# Fitting an antibody to a helical site on a DUF6673 protein

How can an antibody cover a surface where nonpolar and aromatic side chains lie beside polar groups and charges of both signs? That is the problem posed by this helical site on a DUF6673 domain-containing protein from Oscillospiraceae.

Target sequence: MRINGVELPLDLYDLETAGRVQKALCNLSQELGALERKDVDWCESLREQMGAICRFFDTAFGKGTARRLFGRRQNLRSGYDAVNEFFRAFYEIRSRPDML

Starting antibody Fv: VH: QVQLLESGGKLVKPGGSLRLSCAASGFYFQLFAMIWIRQAPGKGLEWISYIDNINGNTIYADSLMGRFTISRDNAKNSLYLQMNSLRTEDTAVYYCARADKVTGGGGSTSKSLYHWGQGTLVTVSS VL: DIVMTQSPLSLPVTPGEPASISCRSSQSLVDSNGDNYLEWYLQKPGQSPQLLIYLASNRASGVPDRFSGSGSGTDFTLKISRVEAEDAGVYYCMQNLEKPWTFGGGTKVEIK

Antibody residues are labelled heavy or light and numbered sequentially along each chain. All structures and changes in binding are computed predictions, unconfirmed by measurement.

## 1. Heavy 31 and 98

What happens with glutamate in place of heavy Leu31 (CDR-H1) and tyrosine in place of heavy Arg98 (CDR-H3)?

Result: Predicted affinity is lower, and the starting design stays. Leu31 packs against target Leu28, Ser29 and Phe87, while Arg98 forms a salt bridge with target Glu36. The variant has no reliable pose. Putting charge in a nonpolar patch and removing the bridge could both be costly.

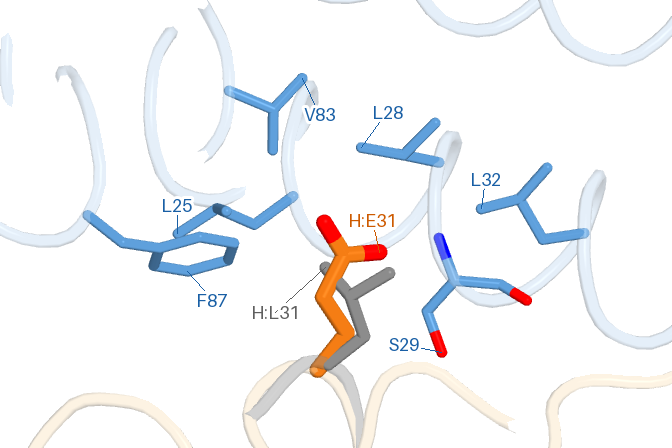
Glutamate in place of heavy Leu31, overlaid on the earlier pose near target Leu28 and Phe87, with the old side chain gray, the new orange and target residues blue. Here and below, any dashes link polar atoms that lie close in one sampled model; the text goes by what most predictions agree on, which may be fewer bonds.

## 2. Heavy 28 and 114

How does a variant fare with asparagine in place of heavy Tyr28 (CDR-H1) and glycine in place of heavy Tyr114 (CDR-H3)?

Result: The pair is predicted to impair binding and is dropped. Tyr28 rests on target Tyr80, and Tyr114 on target Arg37. Removing both rings probably sacrifices packing surface, though the new pose is uncertain.

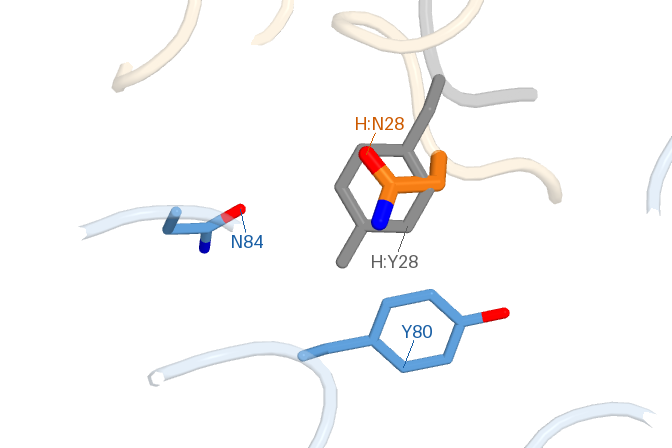
Asparagine in place of heavy Tyr28, with target Tyr80 and Asn84.

## 3. Heavy 31 and 32

What follows from methionine in place of heavy Leu31 and tyrosine in place of heavy Phe32, both in CDR-H1?

Result: The modelled interface deteriorates, so neither is kept. Both original residues lie against target Ser29, and the variant cannot be placed with confidence. Methionine is still nonpolar and tyrosine still aromatic, so exact shape may matter here.

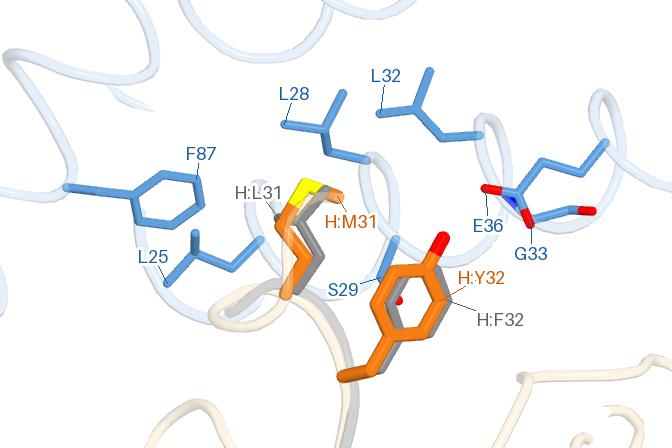
Methionine and tyrosine in place of heavy Leu31 and Phe32, with target Leu28, Ser29, Gly33 and Phe87.

## 4. Heavy 31 and 100

What about tyrosine in place of heavy Leu31 and serine in place of heavy Asp100 (CDR-H3)?

Result: These mutations are predicted to diminish binding and are discarded. Asp100 pairs with target Arg37 but also sits near the like-charged target Glu36. Serine would remove both attraction and repulsion, while tyrosine may crowd leucine's niche. No dependable pose tests either idea.

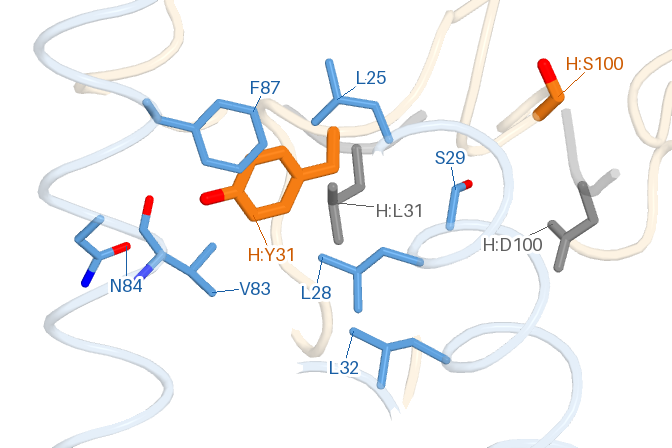
Tyrosine in place of heavy Leu31 and serine in place of heavy Asp100, overlaid on the earlier pose with target Leu28, Ser29 and Phe87.

## 5. Heavy 32 and 102

What is the effect of leucine in place of heavy Phe32 and leucine in place of heavy Val102 (CDR-H3)?

Result: Predicted affinity is lower, leaving the starting design ahead. Val102 has no stable target contact, whereas Phe32 meets target Ser29. Leucine may fit there less well than the flat ring, but the variant's placement is unresolved.

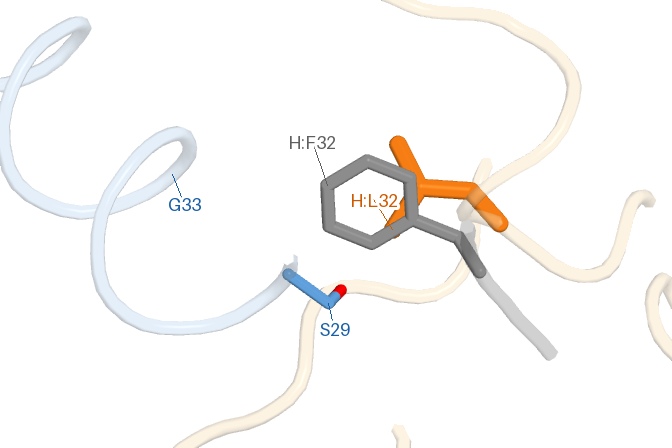
Leucine in place of heavy Phe32, with target Ser29 and Gly33.

## 6. Heavy 103 and 114

How does CDR-H3 respond to serine in place of heavy Thr103 and leucine in place of heavy Tyr114?

Result: The variant is predicted to bind less well and is set aside. Thr103 hydrogen-bonds to target Gln30, and Tyr114 lies along target Arg37. Serine retains a hydroxyl, but leucine offers arginine no aromatic face. An uncertain pose leaves the cause open.

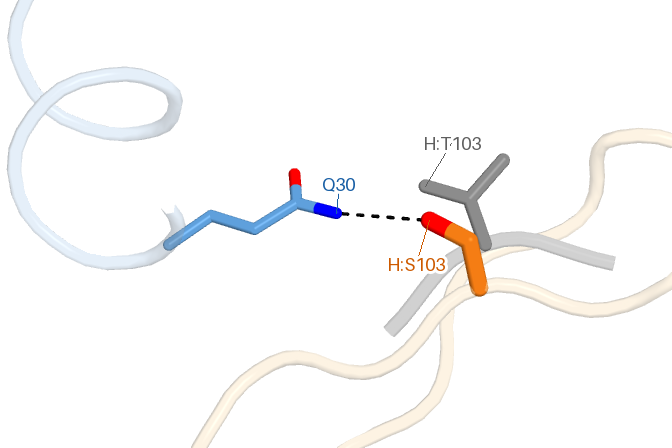
Serine in place of heavy Thr103, with target Gln30.

## 7. Heavy 32 and 114

What comes of isoleucine in place of heavy Phe32 and asparagine in place of heavy Tyr114?

Result: The modelled interface deteriorates, and the starting design remains. The rings that meet target Ser29 and Arg37 give way to smaller side chains, and no trustworthy pose emerges. Lost packing is a plausible cause.

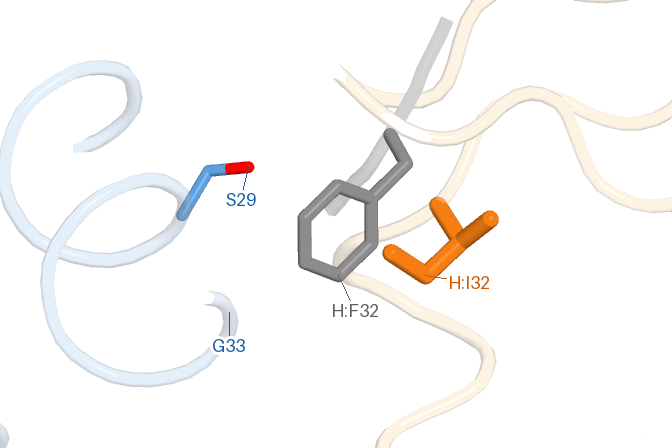
Isoleucine in place of heavy Phe32, with target Ser29 and Gly33.

## 8. Heavy 28 and 111

What happens with phenylalanine in place of heavy Tyr28 and arginine in place of heavy Lys111 (CDR-H3)?

Result: The pair is predicted to boost binding greatly, making this the best design so far. Where Tyr28 packs only against target Tyr80, Phe28 also reaches target Leu32, Val83 and Phe87. Without a hydroxyl to bury, the ring can presumably settle into this hydrophobic pocket. Neither residue at heavy 111 holds a target contact, although an indirect contribution is possible.

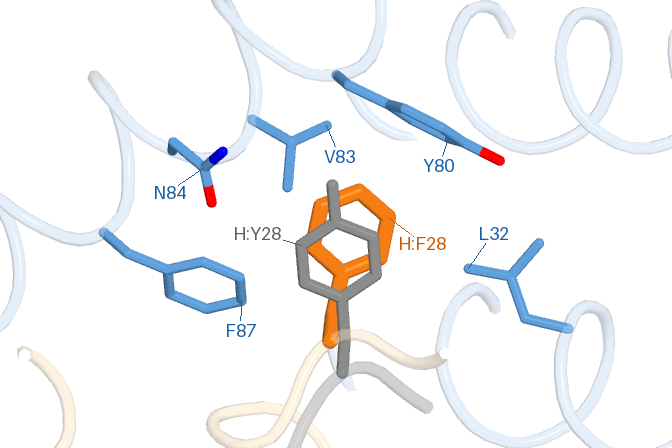
Phenylalanine in place of heavy Tyr28, with target Leu32, Tyr80, Val83 and Phe87.

## 9. Heavy 26 and 27

How does CDR-H1 respond to serine in place of heavy Gly26 and tyrosine in place of heavy Phe27?

Result: Predicted affinity is lower, so both are dropped. The original residues only graze target Glu36; Ser26 now hydrogen-bonds to it, and Tyr27 packs against target Tyr80. Heavy Gln30 gains a hydrogen bond to target Asn84, and heavy Phe32 meets target Gly33. However, heavy Gln30 and framework Asn74 lose their packing on target Tyr91, which may outweigh the gains.

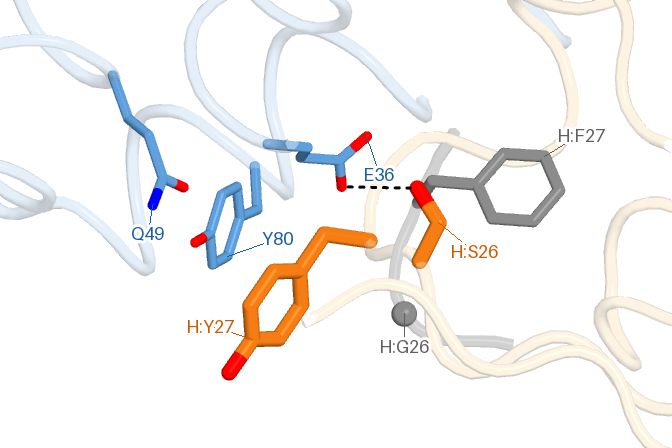
Serine and tyrosine in place of heavy Gly26 and Phe27, with target Glu36 and Tyr80.

## 10. Heavy 104 and light 37

What about serine in place of heavy Gly104 (CDR-H3) and leucine in place of light Tyr37 (CDR-L1)?

Result: The modelled interface improves, and this becomes the best design so far. Neither position steadily touches the target before or after, so contacts do not explain the gain.

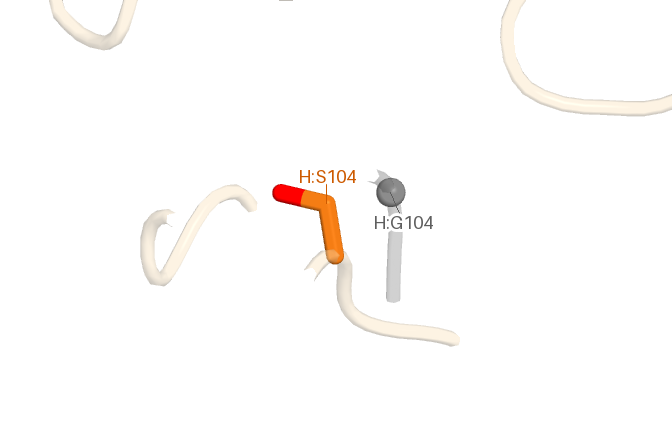
Serine in place of heavy Gly104, with no target residue near enough to draw.

## 11. Heavy 31 and 54

What follows from methionine in place of heavy Leu31 and glutamate in place of heavy Ile54 (CDR-H2)?

Result: The pair is predicted to impair binding severely and is discarded. Leu31 sits against target Leu28, Ser29 and Phe87, while the Ile54 backbone hydrogen-bonds to target Arg94. The variant's pose is unreliable. In the starting design Ile54 packs on target Leu25, which suggests a poor setting for a charge.

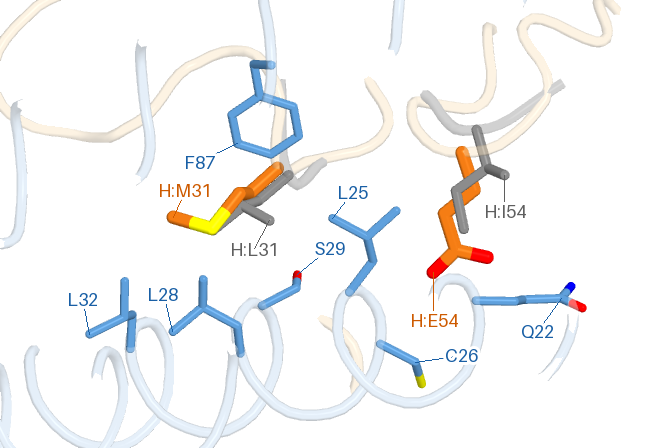
Methionine and glutamate in place of heavy Leu31 and Ile54, with target Leu25, Leu28 and Phe87.

## 12. Heavy 28 and 114

What is the effect of tyrosine in place of heavy Phe28 and isoleucine in place of heavy Tyr114?

Result: Predicted affinity is much lower, and neither mutation stays. Ile114 still packs against target Arg37, but Tyr28 gives up phenylalanine's pocket and only brushes target Tyr80 and Asn84. A hydrogen bond gained between heavy Asn74 and target Tyr91 does not compensate. This supports the idea that the pocket disfavors a hydroxyl, though isoleucine may share the cost.

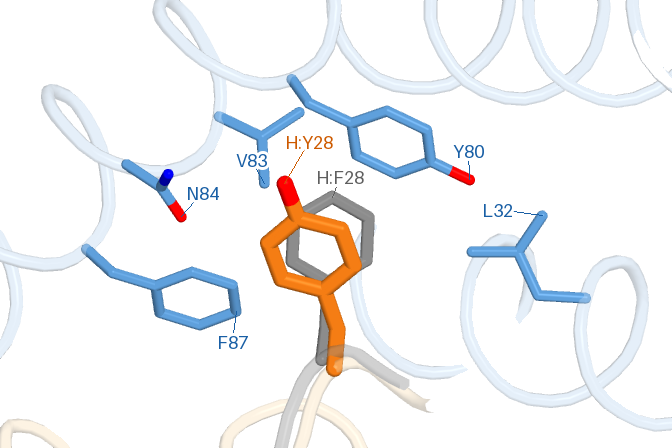
Tyrosine in place of heavy Phe28, with target Leu32, Tyr80, Val83, Asn84 and Phe87.

## 13. Heavy 58 and 114

How does a variant fare with lysine in place of heavy Thr58 (CDR-H2) and histidine in place of heavy Tyr114?

Result: It is predicted to diminish binding, so the best design so far stands. Heavy 58 has no lasting target contact either way, and histidine still rests on target Arg37. Its smaller ring may cover arginine less well, but the contacts reveal no clear cause.

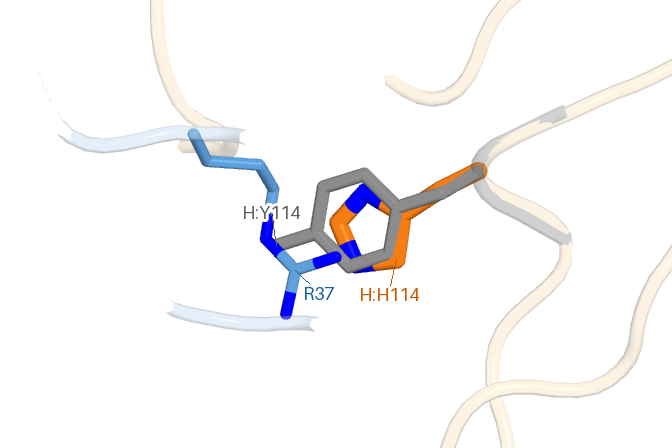
Histidine in place of heavy Tyr114, with target Arg37.

## 14. Heavy 32 and 98

What comes of arginine in place of heavy Phe32 and histidine in place of heavy Arg98?

Result: The modelled interface deteriorates sharply, and both are rejected. Phe32 lightly touches target Ser29 and Gly33, while Arg98 pairs with target Glu36 despite the nearby target Arg37. Shorter, mostly neutral histidine is unlikely to preserve that salt bridge, and Arg32 brings charge against the helix. The variant finds no convincing pose.

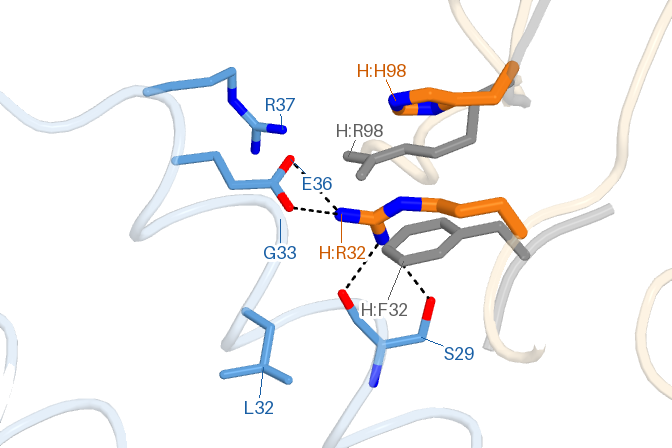
Arginine and histidine in place of heavy Phe32 and Arg98, with target Ser29, Gly33, Glu36 and Arg37.

## 15. Heavy 102 and 104

How does CDR-H3 respond to glutamate in place of heavy Val102 and glutamine in place of heavy Ser104?

Result: These mutations are predicted to improve binding, giving a new best design so far. Unlike valine, Glu102 makes a backbone hydrogen bond with target Gln30, and heavy Thr103 gains packing on that residue. Heavy 104 still has no steady contact. A better-seated loop may explain the gain, which cannot be assigned to either mutation alone.

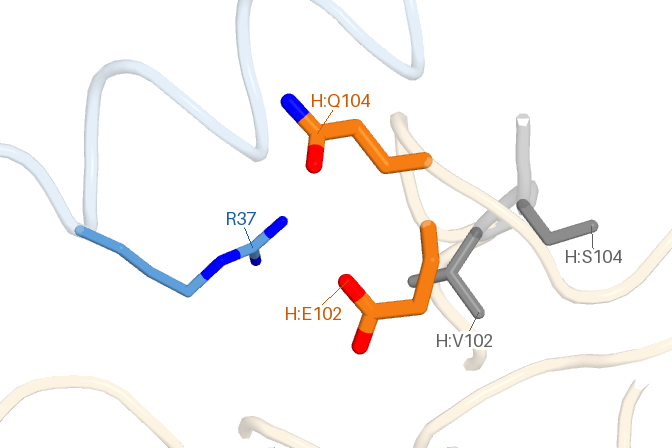
Glutamate and glutamine in place of heavy Val102 and Ser104, with target Arg37.

## 16. Heavy 100 and 114

What happens with threonine in place of heavy Asp100 and leucine in place of heavy Tyr114?

Result: Predicted affinity is far lower, so neither is retained. Both original residues engage target Arg37, one by charge and one by packing. Losing the carboxylate and the ring together probably undermines that grip, though the new pose is uncertain.

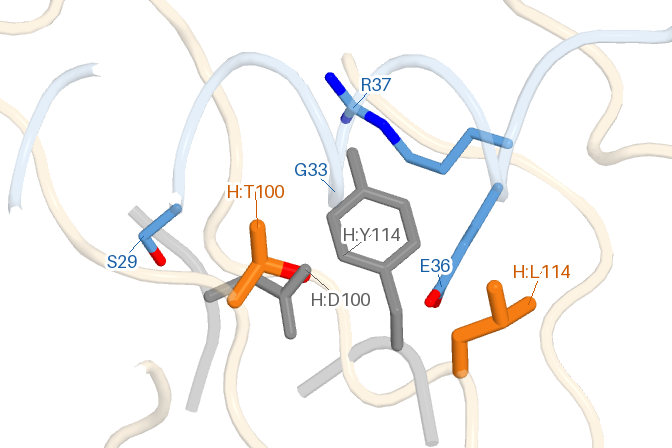
Threonine and leucine in place of heavy Asp100 and Tyr114, with target Glu36 and Arg37.

## The final design

Variant 15 is the best overall, with a confidently modelled interface and much higher predicted affinity than the start. It carries heavy Phe28, Glu102, Gln104 and Arg111, and light Leu37.

Final sequence: VH: QVQLLESGGKLVKPGGSLRLSCAASGFFFQLFAMIWIRQAPGKGLEWISYIDNINGNTIYADSLMGRFTISRDNAKNSLYLQMNSLRTEDTAVYYCARADKETQGGGSTSRSLYHWGQGTLVTVSS VL: DIVMTQSPLSLPVTPGEPASISCRSSQSLVDSNGDNLLEWYLQKPGQSPQLLIYLASNRASGVPDRFSGSGSGTDFTLKISRVEAEDAGVYYCMQNLEKPWTFGGGTKVEIK

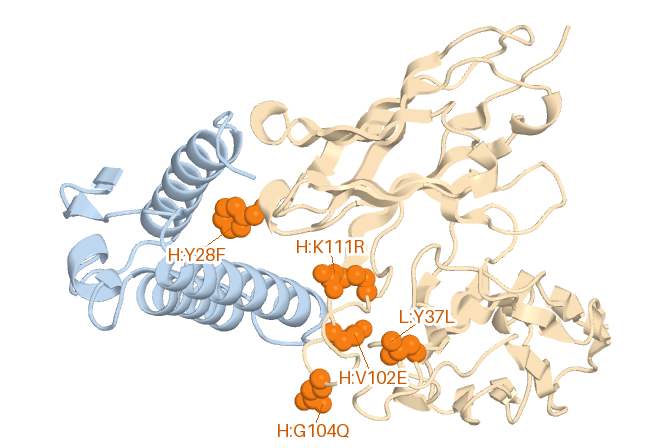
The final complex, with the target pale blue, the binder pale orange and side chains that differ from the start as orange spheres.

## What this target wants

The predictions favor a hydrophobic anchor in CDR-H1: phenylalanine at heavy 28, among target Leu32, Tyr80, Val83 and Phe87, with leucine at heavy 31 and phenylalanine at heavy 32 along the helix. Heavy Gln30 against target Phe87 and Tyr91, and nonpolar heavy Ile54 against target Leu25, extend that surface.

In CDR-H3 they favor complementary charges, with heavy Arg98 facing target Glu36 and heavy Asp100 facing target Arg37, backed by the ring of heavy Tyr114. Heavy Lys101, Glu102 and Thr103 gather around target Gln30. Heavy His115 hydrogen-bonds to target Glu36, and light Ser61 to the backbone of target Arg37.

Because every variant pairs two mutations, individual effects remain inferences. Still, the predictions argue against a hydroxyl or small polar side chain at heavy 28, charge at heavy 31, 32 or 54, smaller residues at heavy 114, and giving up either salt bridge.